Minibinder mutants against S-adenosylhomocysteine hydrolase

The target was S-adenosylhomocysteine hydrolase from Chitinophagaceae.

Target sequence: MGNFKSLEDKIKARIKRMKSNVFIREDFADLGGYDQVGRVLLKLTRQGNLAKLGYGIYAKAKTSQLTGELVPVAPLPALAKEALQKLGVKTLPTNAEKDYQEGRSTQIPTGRLIGIEKSRLSRKIGYKEATIYYERV

Starting binder: MKELYERLEKLGYDGIEDVSVYKDKKGEIKAKAMVKRDISLNESDMLQKILIREAKKALGEEYPYIFVRAWKIYNPKEGRYEHKFIADIKKAN

The predicted pose of the binder on its target:
């Protein structure tokens, strides 16, 4: 038998090489069929290698030193903004972020509120009890 | 509301201080807390999740809508960043 890699091995290798902490199904579309890729990503999630953030959205995972739970490797808002960009959804500063950026506030927003255009549909993004919220700006 | 206050005061890991829980003019419950040290954004994100979890445990299904706002704030007197959290909690329709 010659050398070959399974779809799972190919997906794992790509995840390892990617600098991004967020993956969508499209990131693996050249490696296998949509359903096959989805099943592999679900398998990796069940094994504790990935965290599912939404439909077709996955992130690298780690064990939290605070709680002992499996959590995404980066803050949920940062992962969500990266996912939205990959999905073609433009993010914008929230009003609170604009206030800080423009010097009207000294408080740096660190919550789970993401700005989007008034006309855009949002994507459901979250992990366990944590949910991304949107501000139409 | 007393149970939520007590749960937040008695959380099993350090860092949460200045806890208050009250009902605003619109009948919404607010829970506030500070962490008076600089923490990572990952730790802040985890604390926001914990606040949601504790609010659900204390208030139950009557209050399913829980939204946490969070800020990183420089304290010039202490020369450090601190973190503020506010949970906005609303009744079911």
């Amino acid at each position: 038998m010659g050398n070959f890699k399974s779809l799972e091995d190919k997906i794992k290798a790509r995840i390892k090489r990617m600098k991004s902490n967020v993956f969508i199904r499209e990131d693996f579309a050249d490696l296998g069929g949509y359903d096959q890729v989805g099943r592999v990503l679900l398998k990796l999630t069940r094994q504790g290698n990935l965290a599912k953030l939404g439909y077709g959205i996955y992130a690298k995972a780690k064990t939290s030193q605070l709680t002992g739970e499996l959590v995404p490797v980066a803050p949920l808002p940062a992962l969500a903004k990266e996912a939205l960009q990959k999905l073609g959804v433009k993010t914008l500063p929230t009003n609170a972020e604009k206030d800080y950026q423009e010097g009207r506030s000294t408080q740096i927003p660190t919550g789970r509120l993401i700005g989007i255009e008034k006309s855009r549909l949002s994507r459901k993004i979250g992990y366990k009890e944590a949910t991304i919220y949107y501000e139409r700006v | 509301m007393k149970e939520l206050y007590e749960r937040l005061e008695k959380l099993g890991y350090d860092g949460i201080e200045d806890v208050s829980v009250y009902k605003d003019k619109k009948g919404e419950i607010k829970a506030k807390a500070m962490v008076k040290r600089d923490i990572s954004l990952n730790e802040s994100d985890m604390l926001q999740k914990i606040l949601i979890r504790e609010a659900k445990k204390a208030l139950g299904e009557e209050y399913p809508y829980i939204f946490v706002r969070a800020w990183k704030i420089y304290n010039p007197k202490e020369g450090r960043y601190e973190h503020k959290f506010i949970a906005d909690i609303k009744k079911a329709n």

However plausible, the structures and binding effects described here were all computed, not measured.

1. The first mutant had serine in place of Lys49, in the binder's second helix. The lysine formed a salt bridge with target Glu69 and lay against Glu129, but also sat near the target's positive Lys128. Predicted binding far surpassed that of the starting design, and the mutant became the running best. Ser49 still touched Glu129 and hydrogen-bonded to target Arg112. Elsewhere, binder His83 gained a hydrogen bond to target Thr110, and binder Leu41 lost contact with target Pro75. A small, neutral hydroxyl probably suited a spot near Lys128 and Arg112 better than another positive charge, even at the cost of a salt bridge.

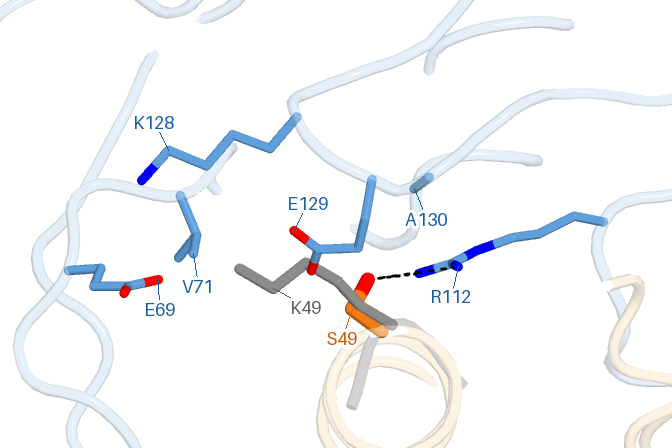
Serine (orange) in place of binder Lys49 (gray), with target residues including Glu69, Arg112, Lys128 and Glu129 in blue. The close-ups each come from a single predicted structure, whose polar contacts are dashed; the discussion ignores those that don't recur across predictions.

2. Serine was put in place of Asp45, in the second helix. The aspartate touched target Pro75, hydrogen-bonded to the backbone of Leu76 and formed a salt bridge with Arg112. With the serine included, the binder was predicted to track the running best closely, and Asp45 was kept. Ser45 retained the Pro75 contact and a backbone hydrogen bond to Arg112, while the Leu76 bond and binder His83's contact with target Thr110 were lost. A new hydrogen bond to Arg112 may have compensated for the missing salt bridge.

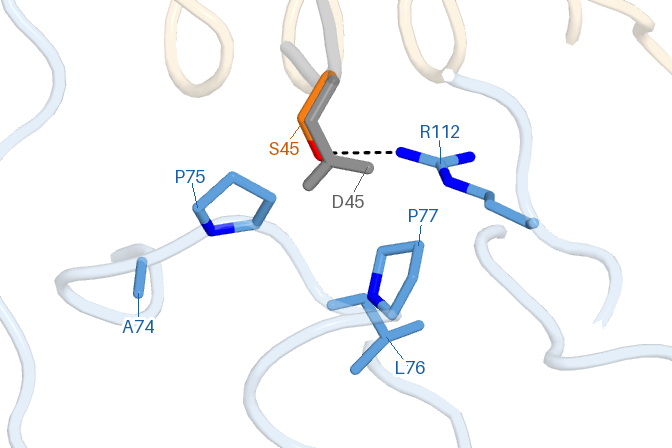
Serine in place of binder Asp45, beside target Pro75, Leu76 and Arg112.

3. This mutant combined leucine in place of Ile52, in the second helix, with methionine in place of Phe67 and valine in place of Ile73, in the third strand. The original residues rested on target Glu129, Tyr133 and Gln107, respectively. The combination made for essentially unchanged predicted binding and was not adopted. Each new residue kept its predecessor's partner. Binder Lys84 gained a hydrogen bond to target Gln107, and binder Ser49 slipped off target Glu129. These sites appeared to accept hydrophobic side chains of somewhat different shapes.

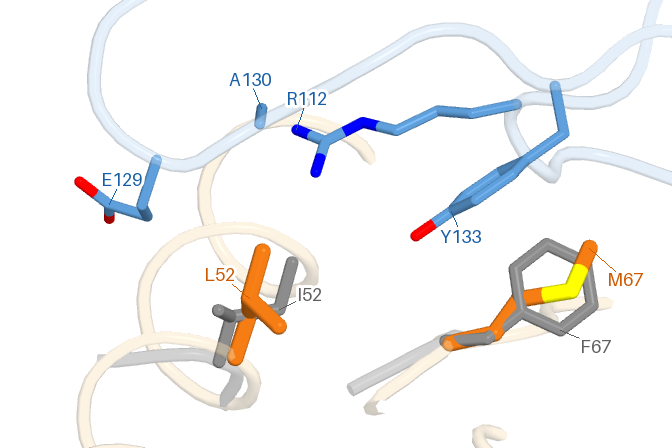
Leucine in place of binder Ile52 and methionine in place of Phe67, with target Arg112, Glu129 and Tyr133.

4. Phenylalanine in place of Tyr13, in the first helix, came with glutamate in place of Asp45 and lysine in place of Ile50, in the second. On the target, Tyr13 had touched Leu66, Ile50 had touched Thr67, and Asp45 had engaged Pro75, Leu76 and Arg112. Grafting these mutations onto the running best left its modelled grip about the same, so none was kept. Glu45 reproduced the aspartate's interactions and also leaned on Leu76, whereas Phe13 and Lys50 had no lasting target contact. Binder Leu41 regained target Pro75, and binder His83 left target Thr110. The longer acid seemed a workable substitute, although gains and losses may have cancelled.

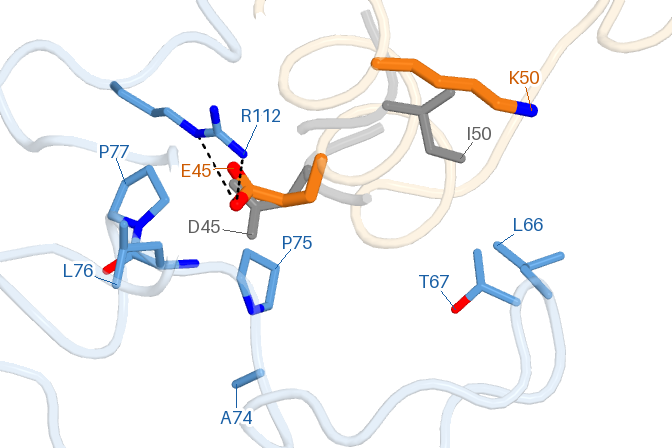
Glutamate in place of binder Asp45 and lysine in place of Ile50, with target Thr67, Pro75, Leu76 and Arg112.

5. The next mutant carried threonine in place of Ser49, isoleucine in place of Phe67 and valine in place of Ile73. Ser49 had bonded to target Arg112 and touched Glu129, while the strand residues lay against target Tyr133 and Gln107. Introduced together, the mutations had no appreciable effect on computed binding, and the running best stood. Thr49 kept the Arg112 hydrogen bond but not the Glu129 contact, and the strand residues kept their partners. This was consistent with a small hydroxyl side chain being the useful feature at position 49.

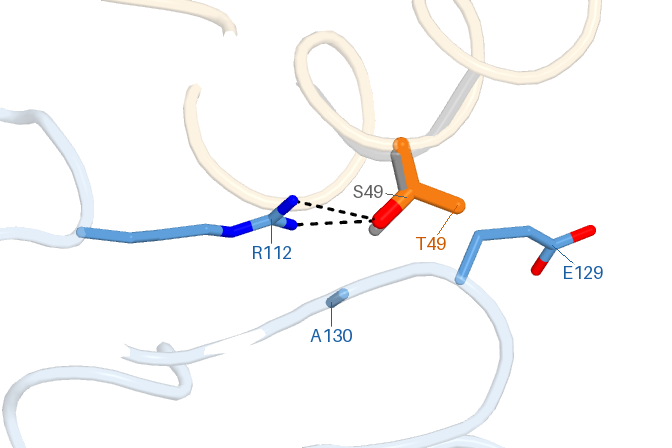
Threonine in place of binder Ser49, near target Arg112, Glu129 and Ala130.

6. Tyrosine was tried in place of Lys72, a third-strand residue that lay against target Ile108 and paired with it backbone to backbone. The mutation neither helped nor hurt predicted binding and was set aside. Tyr72 preserved those interactions and also reached target Thr110. Binder Ser44, Trp71 and Tyr81 gained contacts with target Thr110, Pro109 and Ile108, respectively. The extra contacts brought no evident benefit, perhaps because this position contributed mainly through its backbone.

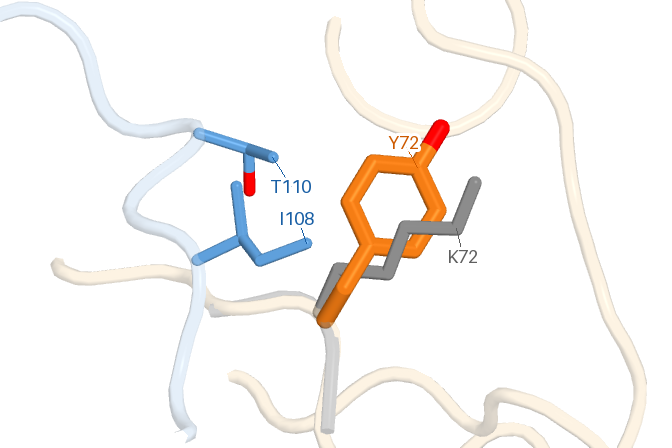
Tyrosine in place of binder Lys72, beside target Ile108 and Thr110.

7. Arginine went in place of Gln48, which reached from the second helix to hydrogen-bond with the backbone of target Thr110. Predicted binding trailed that of the running best by a wide margin, and Gln48 stayed. The mutant could not be placed reliably on the target, so its contacts were unknown. A longer, positive side chain may have been unable to fit where the neutral amide met the target loop, particularly with target Arg112 nearby.

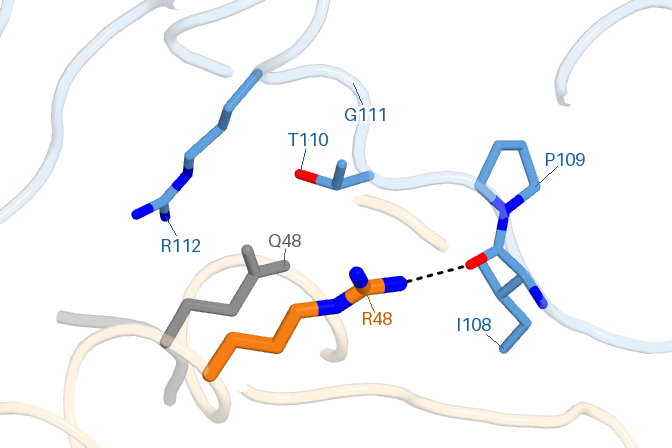
Arginine in place of binder Gln48, with the target loop from Ile108 to Arg112.

8. This mutant had tyrosine in place of Ser44, a second-helix residue that only grazed target Thr110. With tyrosine present, the binder was expected to underperform the running best, and the mutation was dropped. Tyr44 settled against Thr110, but binder Leu41 and Ala70 no longer packed there, and binder His83 lost its hydrogen bond to that residue. The bulky ring probably made its own contact at its neighbours' expense.

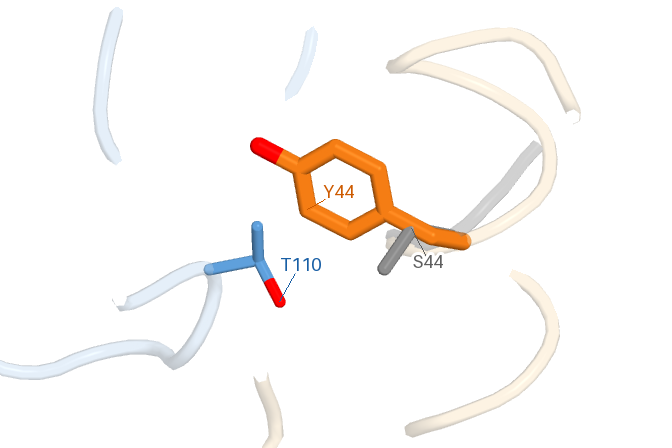
Tyrosine in place of binder Ser44, beside target Thr110.

9. Asparagine in place of Asp45 was combined with aspartate in place of Arg53 and serine in place of Ile73. Asp45 had engaged target Pro75, Leu76 and Arg112, and Ile73 had touched target Gln107. Arg53, in the second helix, had formed salt bridges with target Glu69 and Glu129. Against the target, the set made for a far worse predicted binder and was discarded. No dependable bound arrangement emerged. Putting a negative charge beside the target's glutamates was a plausible cause, but the loss could not be assigned to any single mutation.

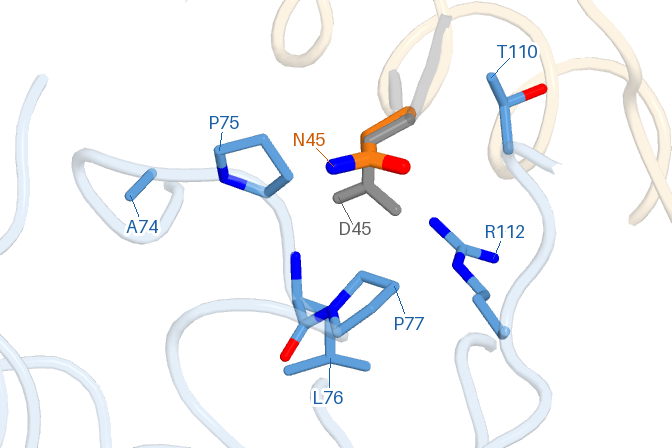
Asparagine in place of binder Asp45, laid onto the earlier design's pose, with target Pro75, Leu76 and Arg112.

10. Methionine was put in place of Leu51, a second-helix residue with no persistent target contact. Grafting it onto the running best left the predicted grip much as it was, and Leu51 remained. Met51 did not engage the target either, and binder His83 lost its contact with target Thr110. Exchanging similar hydrophobic residues outside the contact surface probably altered little that mattered.

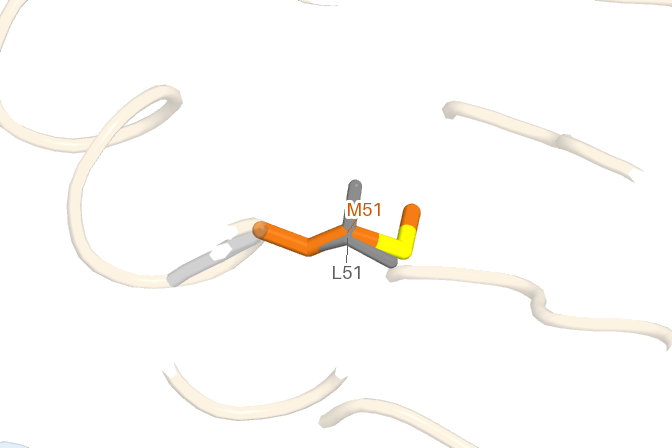
Methionine in place of binder Leu51, with no target residue near enough to be drawn.

11. Tyrosine was tried in place of Ile52, which lay against target Glu129. When introduced into the binder, it had little effect on predicted binding and was not carried forward. Tyr52 rested on the same glutamate, while binder Ser49 lost its contact there and binder His83 parted from target Thr110. Together with the earlier leucine, this suggested a position that tolerated varied side chains without rewarding extra bulk.

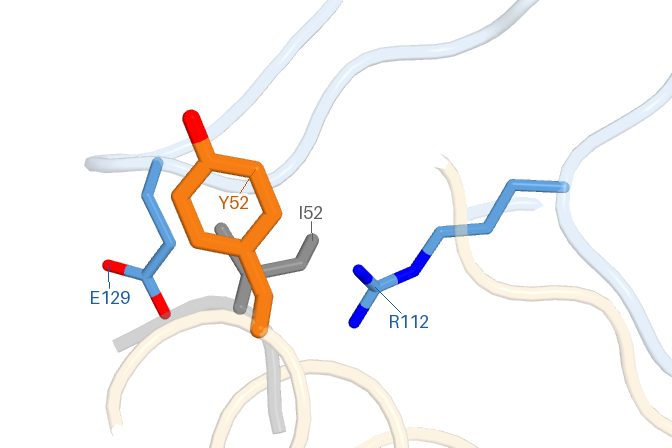
Tyrosine in place of binder Ile52, near target Arg112 and Glu129.

12. The next mutation was tryptophan in place of Arg53, the salt-bridge partner of target Glu69 and Glu129. It hurt computed binding, so the arginine was retained. Trp53 found no stable contact with the target, and binder Ser49 no longer touched Glu129. An uncharged ring could not replace the charge pairing, which likely explained the decline and agreed with the result for the mutant containing Asp53.

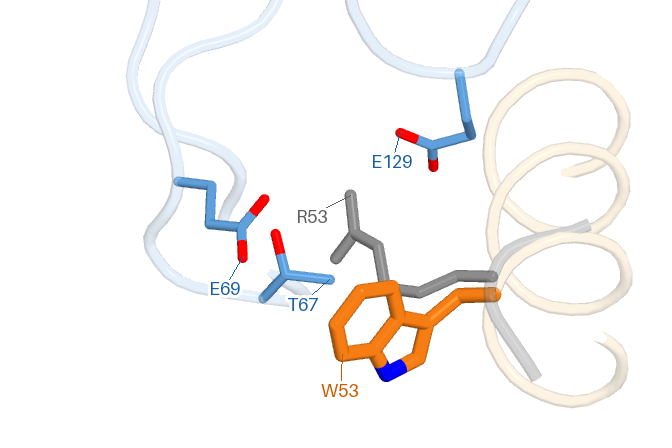
Tryptophan in place of binder Arg53, with target Thr67, Glu69 and Glu129.

13. Arginine went in place of Phe67, the third-strand residue lying against target Tyr133. Predicted binding surpassed that of the running best, and this mutant took over. Arg67 still lay against Tyr133, binder Ile50 gained contact with target Leu66, and binder His83 lost contact with target Thr110. Arginine can interact favorably with an aromatic ring while tolerating solvent, which might explain why the mutants with methionine or isoleucine here showed no such gain. The contacts alone did not establish a reason.

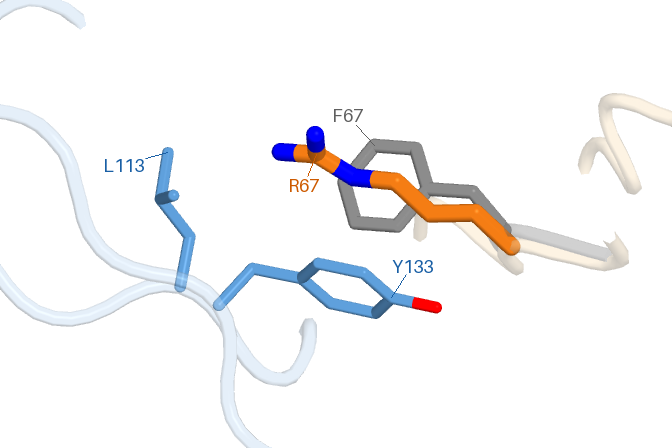
Arginine in place of binder Phe67, beside target Leu113 and Tyr133.

14. On the binder now carrying Ser49 and Arg67, leucine was put in place of Ile50, which touched target Leu66 and Thr67. With leucine included, modelled binding stayed close to that of the running best, and Ile50 was kept. Leu50 made no consistent target contact. As in the mutant containing Lys50, packing at this position seemed dispensable.

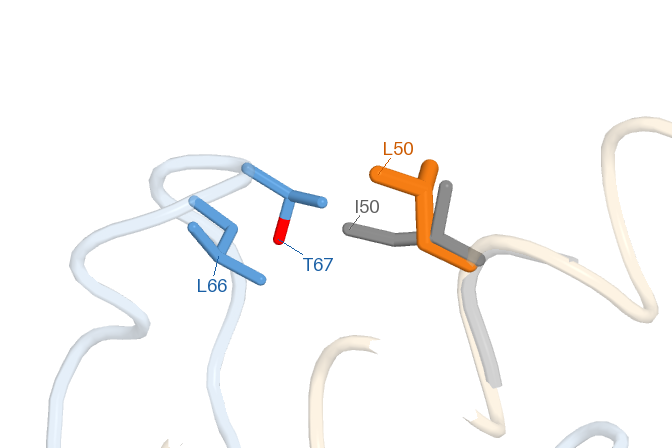
Leucine in place of binder Ile50, with target Leu66 and Thr67.

15. Phenylalanine in place of Tyr13 was tested alone, at the first-helix position touching target Leu66. It made for a practically unchanged binder in the predictions and was not retained. This time Phe13 kept the Leu66 contact, suggesting that the ring was sufficient and the tyrosine hydroxyl added little.

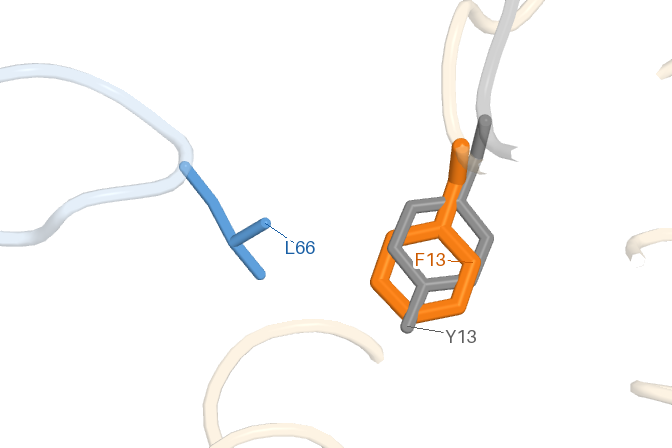
Phenylalanine in place of binder Tyr13, beside target Leu66.

16. This mutant had leucine in place of Asp14, in the first helix, with asparagine in place of Ser44 and glutamate in place of Met46, in the second. Asp14 had no regular target partner, Ser44 brushed target Thr110, and Met46 lay against target Ser64 and Leu66. Grafting the set onto the running best improved its predicted grip, and all three were kept. Leu14 only skimmed Leu66. Asn44 rested on Thr110 and hydrogen-bonded to it, while Glu46 bonded to Ser64 and touched target Leu66 and Val71. Binder Tyr13 and Ile50 lost contact with Leu66, as did binder Leu41 with Thr110. The new hydrogen bonds may have outweighed the lost packing, though no mutant separated these mutations.

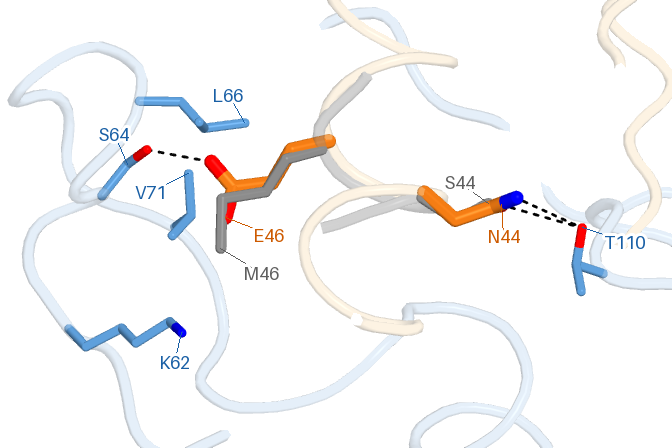
Glutamate in place of binder Met46 and asparagine in place of Ser44, with target Ser64, Leu66, Val71 and Thr110.

Mutant 16 was the best design overall. It differed from the start by Leu14, Asn44, Glu46, Ser49 and Arg67, and was predicted to bind far better, with a confidently modelled interface.

Final binder: MKELYERLEKLGYLGIEDVSVYKDKKGEIKAKAMVKRDISLNENDELQSILIREAKKALGEEYPYIRVRAWKIYNPKEGRYEHKFIADIKKAN

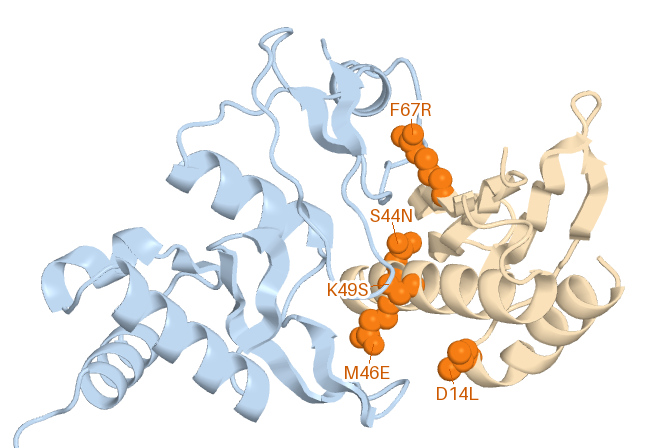
The final complex, with the target in pale blue, the binder in pale orange and side chains differing from the start as orange spheres.

The predictions favored a binder that engaged the target through its second helix and third strand. In the helix, they favored a small hydroxyl residue at position 49 facing target Arg112, glutamine at 48 for the backbone of target Thr110, and arginine at 53 for target Glu69 and Glu129. Asn44 and Glu46, which bonded to target Thr110 and Ser64, were supported only as a group with Leu14. Binder Asn42 and Asp45 held the target stretch from Val73 to Leu76, and position 45 accepted either an acid or serine as a partner for Arg112.

In the strand, binder residues 70 to 72 made backbone hydrogen bonds to target Ile108, Thr110 and Gly111, and arginine was preferred at 67, against target Tyr133. Binder positions 13, 50, 51, 52, 72 and 73 tolerated at least some change. The predictions argued against lysine at 49, arginine at 48, a bulky ring at 44 and removal of the positive charge at 53.